# Editing an antibody Fv against a Glycomyces HicB family nuclease

Target, an RNase H-like HicB family nuclease from Glycomyces: MKAYTAIVGPKDGEWFPVEVPEVPGVFTQGRDLAEVEEMAREAVSLMTDIPIAEVAIRIEDHRYQAA

Starting Fv, with heavy (HC) and light (LC) chains each numbered sequentially: VH: EVQLVQSGAEVKKPGESLKISCKGSGYSFSKFWIGWVRQMPGKGLEWMGMIYPSYSVTRYSPSFQGQVTISADKSITTAYLQWSSLKASDTAMYYCARFNFHYVGIYFDPWGQGTLVTVSS VL: DIVMTQTPLSSPVTLGQPASISCRSSQSLLASNGNNGLSWLQQRPGQPPRLLIYKASKRASGVPDRFSGSGAGTDFTLKISRVEAEDVGVYYCMQLRRLPATFGGGTKVEIK

Folding the sequences together gives this model.
Amino acid sequence: MKAYTAIVGPKDGEWFPVEVPEVPGVFTQGRDLAEVEEMAREAVSLMTDIPIAEVAIRIEDHRYQAA
Amino acid sequence: EVQLVQSGAEVKKPGESLKISCKGSGYSFSKFWIGWVRQMPGKGLEWMGMIYPSYSVTRYSPSFQGQVTISADKSITTAYLQWSSLKASDTAMYYCARFNFHYVGIYFDPWGQGTLVTVSS
Amino acid sequence: DIVMTQTPLSSPVTLGQPASISCRSSQSLLASNGNNGLSWLQQRPGQPPRLLIYKASKRASGVPDRFSGSGAGTDFTLKISRVEAEDVGVYYCMQLRRLPATFGGGTKVEIK
Repeated sequence: MKAYTAIVGPKDGEWFPVEVPEVPGVFTQGRDLAEVEEMAREAVSLMTDIPIAEVAIRIEDHRYQAA
Repeated sequence: EVQLVQSGAEVKKPGESLKISCKGSGYSFSKFWIGWVRQMPGKGLEWMGMIYPSYSVTRYSPSFQGQVTISADKSITTAYLQWSSLKASDTAMYYCARFNFHYVGIYFDPWGQGTLVTVSS
Repeated sequence: DIVMTQTPLSSPVTLGQPASISCRSSQSLLASNGNNGLSWLQQRPGQPPRLLIYKASKRASGVPDRFSGSGAGTDFTLKISRVEAEDVGVYYCMQLRRLPATFGGGTKVEIK
């Protein structure tokens, strides 16, 4: 199981932007932290070909920080 | 409305360079991947690659890696597809499409209108 | 690479009758979270591709409800319940479960 960091930024419209800096090109979005974790896992799996079940996500919550 | 508007048709000779464009409007251009798709005359669709403009991060199909360059200029909301030396086999219609990657789905929408590139002696 | 196989190659249909298009993938498109990475595109004559269905069964905005998608894993179907003249064109399935993204060979729907 590989661990990845999902950095969650302030809301843009109805979506919280998400990036995973350990993997180039992993950028997605979710409406809450549950969607963020799921989308980060899917995006890492797509970009790395690692099975979703083997992707661990740690949330780094910046939703309410000044940009 | 979200739109992708491509540059006009091109007629070229083998060995010439070419850069075609795809201008996005109606959305946050730099926050979505833009993909390029080839359709050779009378044939199906082939994904060439895509770019995330905010960081200029690219992913290429292995079939097109080293054959084309995908780039973007986020200040004018435009993505590019570029050849350093065209071949007759590059004759095709080229589409750009916006990649959507969020909880409700993963898909390409909208698509640009296409740019016909003709390469002949 | 995931190979996408479409059948039939051509589907001549009487106006107002149903059409059914099959797409099969060489690997499962189902993620462990239950999402299928399968889209259906319509390309009318002389036009760019248009998104019809994503996530195997979800209609894109503005797509009439006579279009429906079904299936999971490796076998997927696009149905047009009642073909209209505007439905003439080529239909492609496309997978986004793994890069590179790949397309089926297309199915031409035409009025006979």

All structures and effects on binding were computed, and none was measured experimentally.

## Step 1: HC I106L and LC L99Y

The predicted affinity with HC I106L and LC L99Y trailed that of the starting design, which remained the current lead. LC Leu99 had rested against target Leu46 and Met47, a good hydrophobic match, while HC Ile106 had grazed target Glu42. The edited Fv could not be placed reliably, so its contacts offered no explanation.

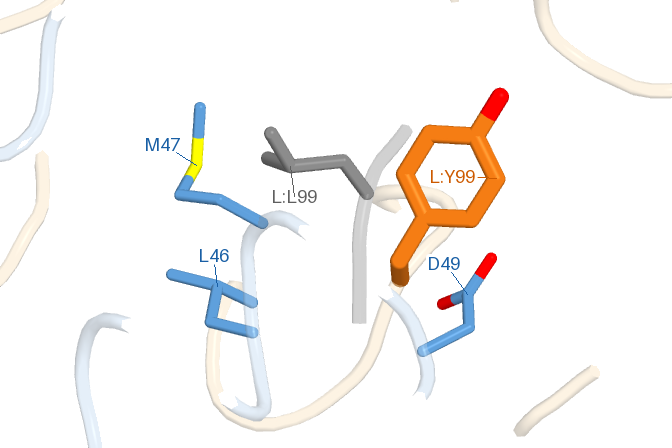
LC L99Y beside target Leu46, Met47 and Asp49, with the old side chain gray, the new one orange and target residues blue. The close-ups each come from a single predicted structure, whose polar contacts are dashed; the text counts only contacts that most of the models share.

## Step 2: HC V104R and LC A31L, N33K, N35S

There was reason to expect stronger binding from HC V104R with LC A31L, N33K and N35S, and this design became the current lead. HC Val104 had only brushed target Trp15. Arginine lay against that ring and formed a salt bridge with target Glu14, despite the nearby positive charge of target Arg31.

LC Leu31 settled against target Glu42. LC Lys33 traded asparagine's hydrogen bond to that glutamate for contact with target Glu38, while LC Ser35 stayed peripheral. The unedited LC Ser32 gained hydrogen bonds to target Glu42. Added positive charge plausibly suited this acidic surface, though no edit was tested alone.

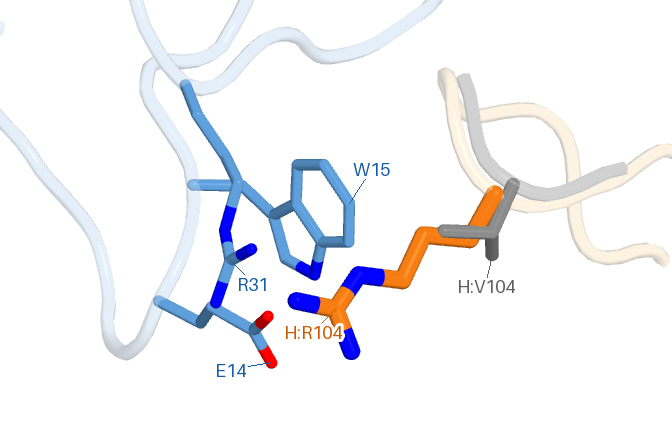
HC V104R with target Glu14, Trp15 and Arg31.

## Step 3: HC Y103F and LC S32L, L96Y

As modelled, HC Y103F with LC S32L and L96Y likely made a looser binder than the current lead, and the edits were dropped. HC Tyr103 had touched target Trp15, Glu35, Glu38 and Met39; of these, phenylalanine kept only Glu35 and Met39. LC Leu32 covered more surface than serine but lost the side-chain hydrogen bond to target Glu42. LC residue 96 hardly reached target Leu46 in either form. Losing the hydroxyls of HC Tyr103 and LC Ser32 beside an acidic helix may have outweighed the extra packing.

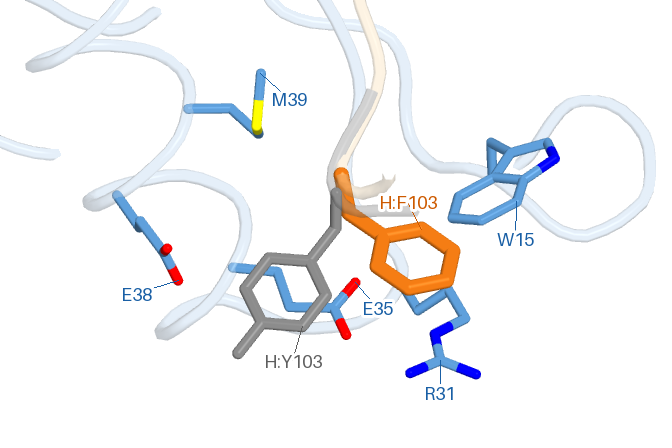
HC Y103F among target Trp15, Glu35, Glu38 and Met39.

## Step 4: HC K31H, Y103K, R104Q and LC R97H

The computed affinity with HC K31H, Y103K and R104Q plus LC R97H fell below that of the current lead, which was retained. HC His31 gained hydrogen bonds to target Asp12 and Gln29, and HC Lys103 formed a salt bridge with target Glu38. However, HC positions 103 and 104 gave up their packing against target Trp15 and Met39 and the salt bridge to target Glu14. LC His97 lost arginine's contacts with target Ser45 and Ile52. The new polar contacts apparently did not repay these losses.

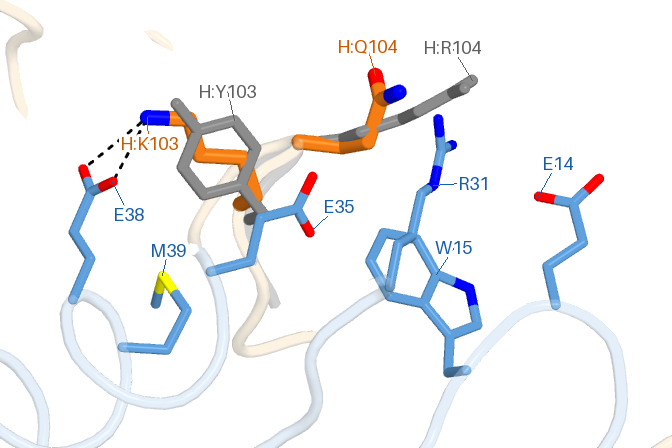
HC Y103K and R104Q near target Glu14, Trp15, Glu38 and Met39.

## Step 5: HC S54G, Y55E, H102L

HC S54G, Y55E and H102L were expected to leave binding about the same, so the current lead stood. HC Glu55 lost tyrosine's hydrogen bond to target Glu19 and its packing against target Phe27. HC Leu102 skimmed target Gln29, whereas histidine had leaned on target Trp15, and HC position 54 made no lasting contact either way. Gains elsewhere, around target Gly25 and Met47, may have balanced the losses.

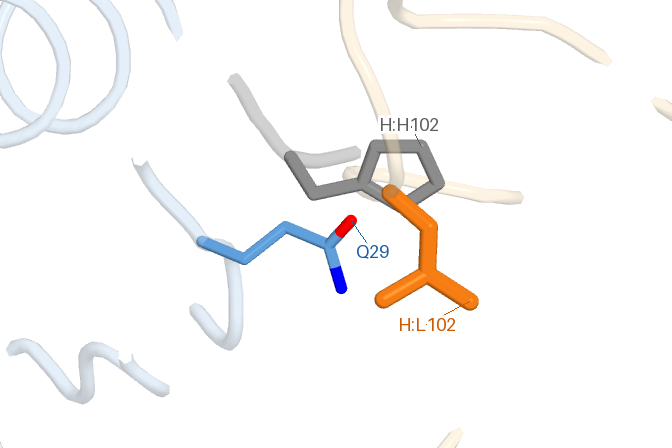
HC H102L near target Gln29, with the old binder overlaid on the new pose.

## Step 6: HC Y55E, F99L

HC Y55E and F99L likely made the Fv a tighter binder in the model, and both were kept. HC Glu55 again gave up target Glu19 and Phe27, and HC Leu99 lost phenylalanine's faint contact with target Leu46. The edited residues' contacts therefore did not explain the gain. Elsewhere, HC Met50, Tyr52 and Val57 gained packing against target Met47, Gly25 and Pro24, respectively. The Fv may have seated better, although similar shifts had brought no net benefit in step 5.

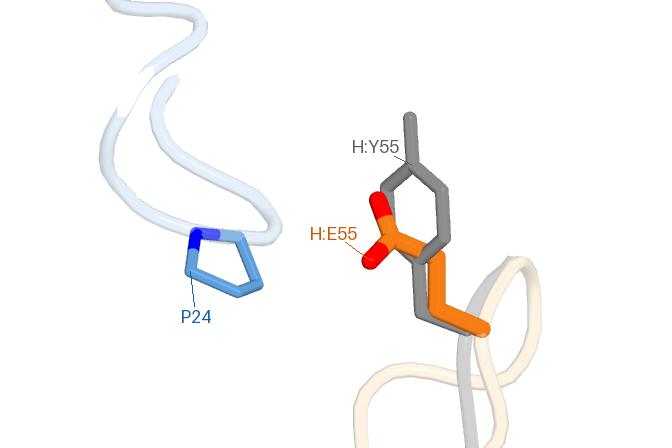
HC Y55E near target Pro24, with the old binder overlaid on the new pose.

## Step 7: HC Y52I, R59N, F101Y and LC L96Y

The predicted affinity conferred by HC Y52I, R59N and F101Y with LC L96Y fell far short of the current lead's, and the set was discarded. HC Arg59 had bonded to the backbone of target Met47 and paired with target Asp49; the shorter, neutral asparagine did neither. HC Ile52 lost target Pro24. HC Tyr101 kept much of phenylalanine's site but lost target Met47 and a backbone hydrogen bond to target Gln29, perhaps because its hydroxyl fitted poorly in mostly nonpolar surroundings. LC residue 96 remained marginal. Any of the HC edits could have driven the decline.

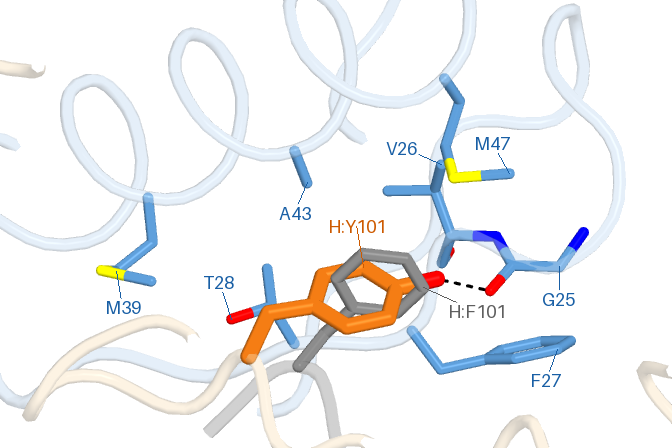
HC F101Y among target Val26, Thr28, Ala43 and Met47.

## Step 8: HC S28T, S30T, H102L

There was reason to expect that HC S28T, S30T and H102L strengthened binding, and they entered the current lead. HC Leu102 packed against target Thr28 and Gln29, which histidine had only grazed. HC Thr28 stayed clear of the target, and HC Thr30 just reached target Phe27. Meanwhile, HC Arg104 gained packing against target Trp15 and Glu35. Leucine's fit along the target strand was a plausible contributor, but it had made no such packing in step 5, so any benefit probably depended on context.

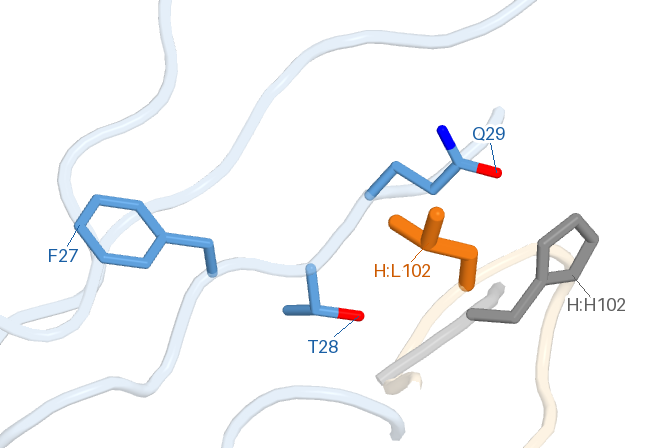
HC H102L beside target Phe27, Thr28 and Gln29.

## Step 9: LC S32N

By prediction, LC S32N likely made a far looser binder than the current lead, and it was rejected. Serine had hydrogen-bonded to target Glu38 and Glu42. Asparagine instead bonded to the backbone of target Glu38 and lay against that residue and target Ile52, losing the link to target Glu42. HC Trp33 also lost its packing with target Pro24. This lone edit suggested that a small hydroxyl fitted beside these glutamates much better than a longer amide.

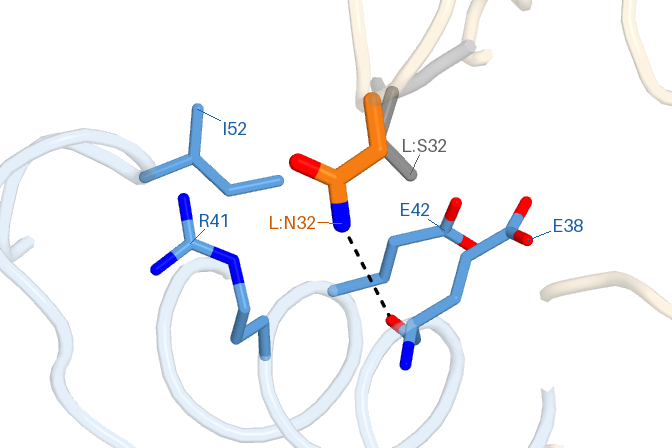
LC S32N with target Glu38, Arg41, Glu42 and Ile52.

## Step 10: LC G34D

The modelled affinity conferred by LC G34D exceeded that of the current lead, and the edit was carried forward. Neither glycine nor aspartate held a stable contact with the target. However, LC Ser35 gained a hydrogen bond and LC Lys55 a salt bridge to target Glu42, while LC Ser32 lost its bond to target Glu38. The effect seemed indirect: aspartate may have restricted the loop and turned neighbouring residues toward target Glu42.

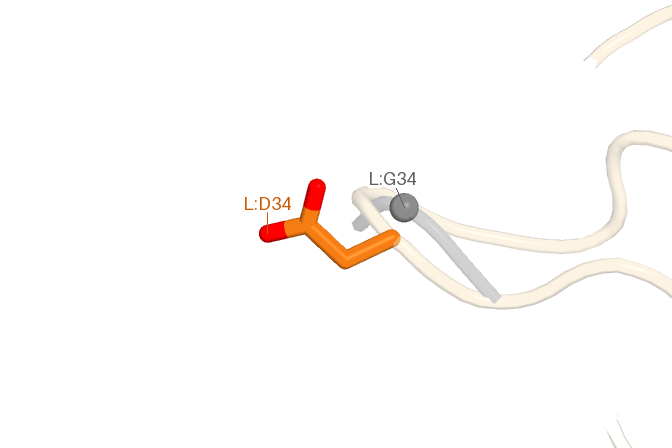
LC G34D, with no target residue near enough to be drawn.

## Step 11: LC L99W

LC L99W was expected to make binding neither stronger nor weaker, and leucine stayed. Tryptophan preserved the packing against target Leu46, bonded to its backbone and reached target Met47. However, the salt bridge between LC Lys55 and target Glu42 disappeared, possibly cancelling those gains.

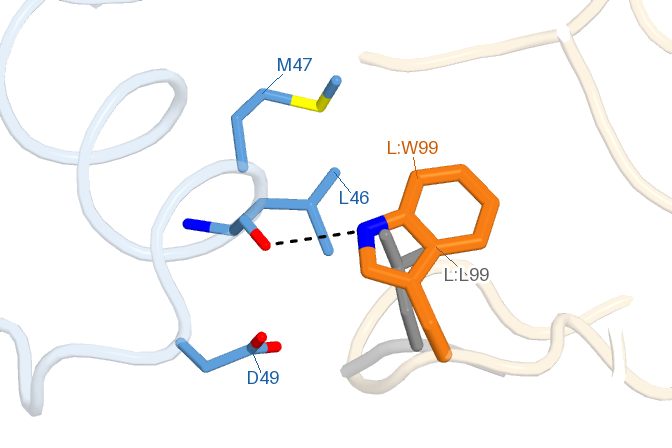
LC L99W beside target Leu46, Met47 and Asp49.

## Step 12: HC R104K and LC L31T, R98L, L99R

As computed, HC R104K with LC L31T, R98L and L99R likely made the Fv a much looser binder, and none was kept. HC Arg104 had lain against target Trp15 and Met39 and formed salt bridges with target Glu35 and Glu38. Lysine held none of these, hinting that arginine's flat guanidinium group mattered beyond its charge.

LC Thr31 touched target Ile52 in place of target Glu42, and LC position 98 stayed peripheral. LC Arg99 added bonds to the target backbone and a salt bridge with target Asp49, but HC Arg59 lost its hold on target Met47 and Asp49. The arginines may have competed for one site.

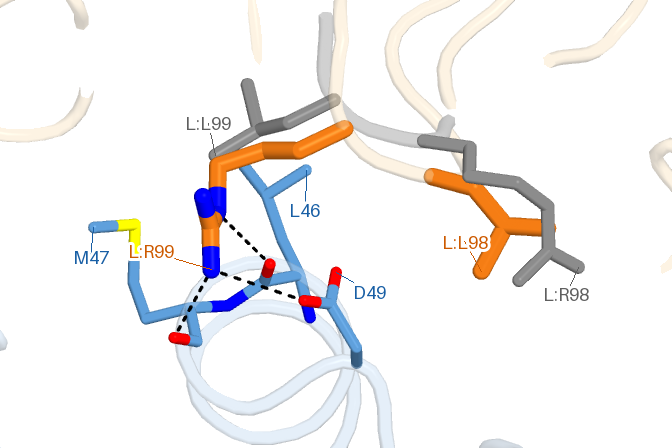
LC L99R and R98L near target Leu46, Met47 and Asp49.

## Step 13: HC L102H, R104V and LC S35N, A60F

The predicted affinity with HC L102H and R104V plus LC S35N and A60F lagged far behind that of the current lead, which stood. HC Val104 lost all of arginine's contacts, and HC His102 left target Thr28 and Gln29 for target Trp15. HC Tyr103 also lost its backbone bond to target Gln29. LC Asn35 still bonded to target Glu42, and LC position 60 remained off the interface, so the HC reversions seemed the likelier cause.

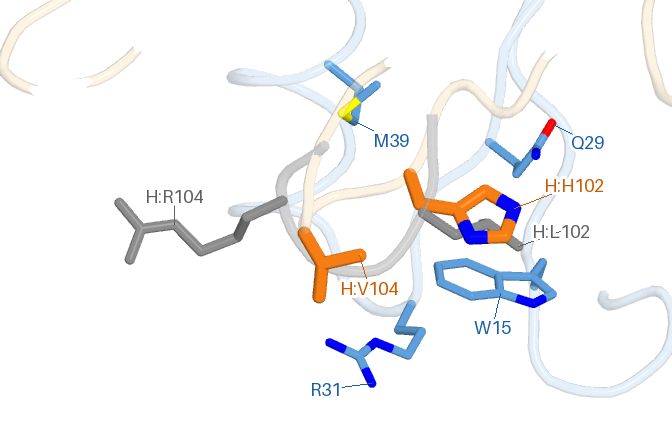
HC R104V and L102H near target Trp15, Gln29, Arg31 and Met39, with the old binder overlaid on the new pose.

## Step 14: HC F101V and LC S32G

There was reason to expect far weaker binding from HC F101V and LC S32G, and both were dropped. HC Phe101 had nestled among target Val26, Thr28, Ala43 and Met47. Valine kept the backbone hydrogen bond to target Thr28 but packed only against target Ala43, probably leaving the site underfilled. HC residues 102 to 104 lost contacts too. LC Gly32 lacked serine's bond to target Glu42, so either edit could have been costly.

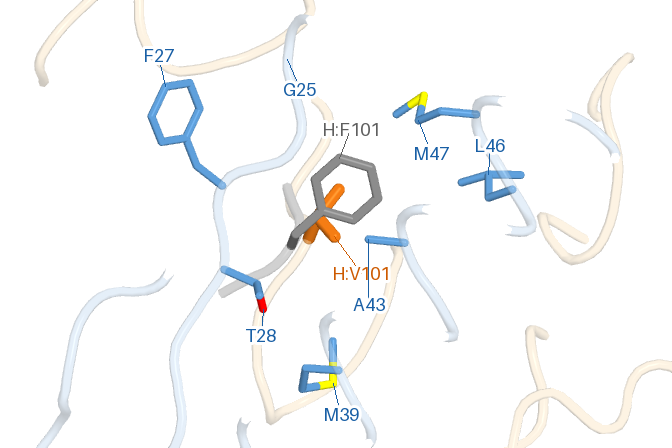
HC F101V among target Thr28, Met39, Ala43 and Met47.

## Step 15: HC F101N, L102S, I106V and LC L31R

In the model, HC F101N, L102S and I106V with LC L31R likely made a far looser binder, leaving the current lead unchanged. HC Phe101 and Leu102 had packed around target Thr28, and HC Ile106 and LC Leu31 against target Glu42. No dependable arrangement of the new complex emerged, so blaming the loss of nonpolar bulk remained conjecture.

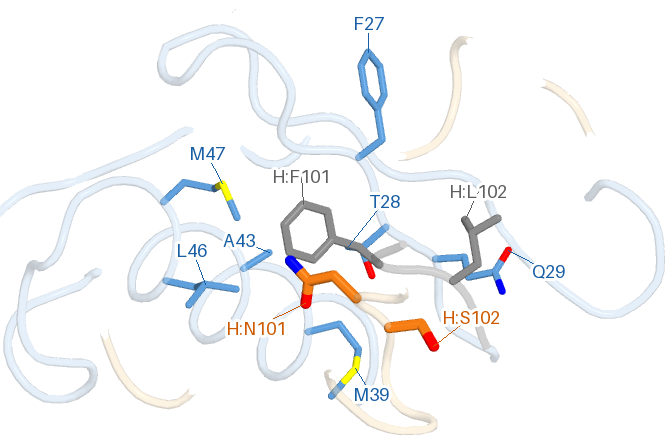
HC F101N and L102S with target Thr28, Gln29, Ala43 and Met47.

## The resulting design

The best design came from step 10, with a confidently modelled interface and predicted binding far better than at the start. It carried HC S28T, S30T, Y55E, F99L, H102L and V104R, and LC A31L, N33K, G34D and N35S.

Final sequence: VH: EVQLVQSGAEVKKPGESLKISCKGSGYTFTKFWIGWVRQMPGKGLEWMGMIYPSESVTRYSPSFQGQVTISADKSITTAYLQWSSLKASDTAMYYCARLNFLYRGIYFDPWGQGTLVTVSS VL: DIVMTQTPLSSPVTLGQPASISCRSSQSLLLSKDSNGLSWLQQRPGQPPRLLIYKASKRASGVPDRFSGSGAGTDFTLKISRVEAEDVGVYYCMQLRRLPATFGGGTKVEIK

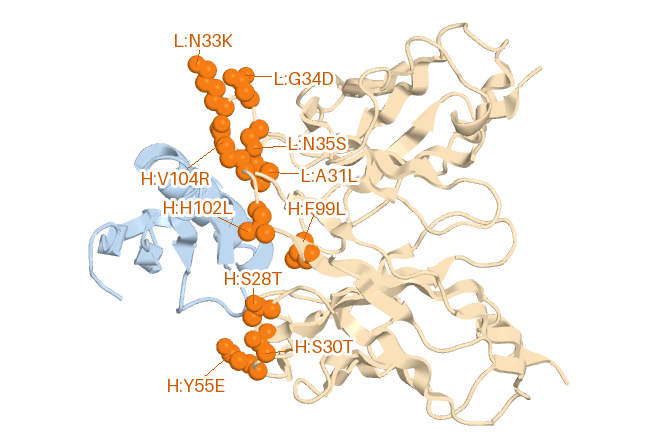
The whole final complex, with the target pale blue, the binder pale orange and side chains that differ from the start as orange spheres.

## What this target wants from a binder

The predictions favored an HC CDR3 combining nonpolar packing with backbone hydrogen bonds to the target strand at Thr28 and Gln29. That meant phenylalanine at HC 101, leucine at HC 102, tyrosine at HC 103, and arginine at HC 104 to reach target Trp15, Glu35 and Glu38.

They also favored surrounding target Glu42 with small hydrogen-bond donors at LC 32 and 35, lysine at LC 55 and aliphatic side chains at LC 31 and HC 106, helped indirectly by LC Asp34. Aromatic HC Trp33 and Tyr52 covered target Pro24 and Gly25, HC Arg59 held target Met47 and Asp49, and leucine or tryptophan at LC 99 covered target Leu46.

The clearest thing to avoid was replacing LC Ser32. Designs that replaced HC Arg59, Phe101, Tyr103 or Arg104 were also predicted to bind worse, even with similar side chains, although those edits always came with others. New contacts were of little apparent value when they displaced these established ones.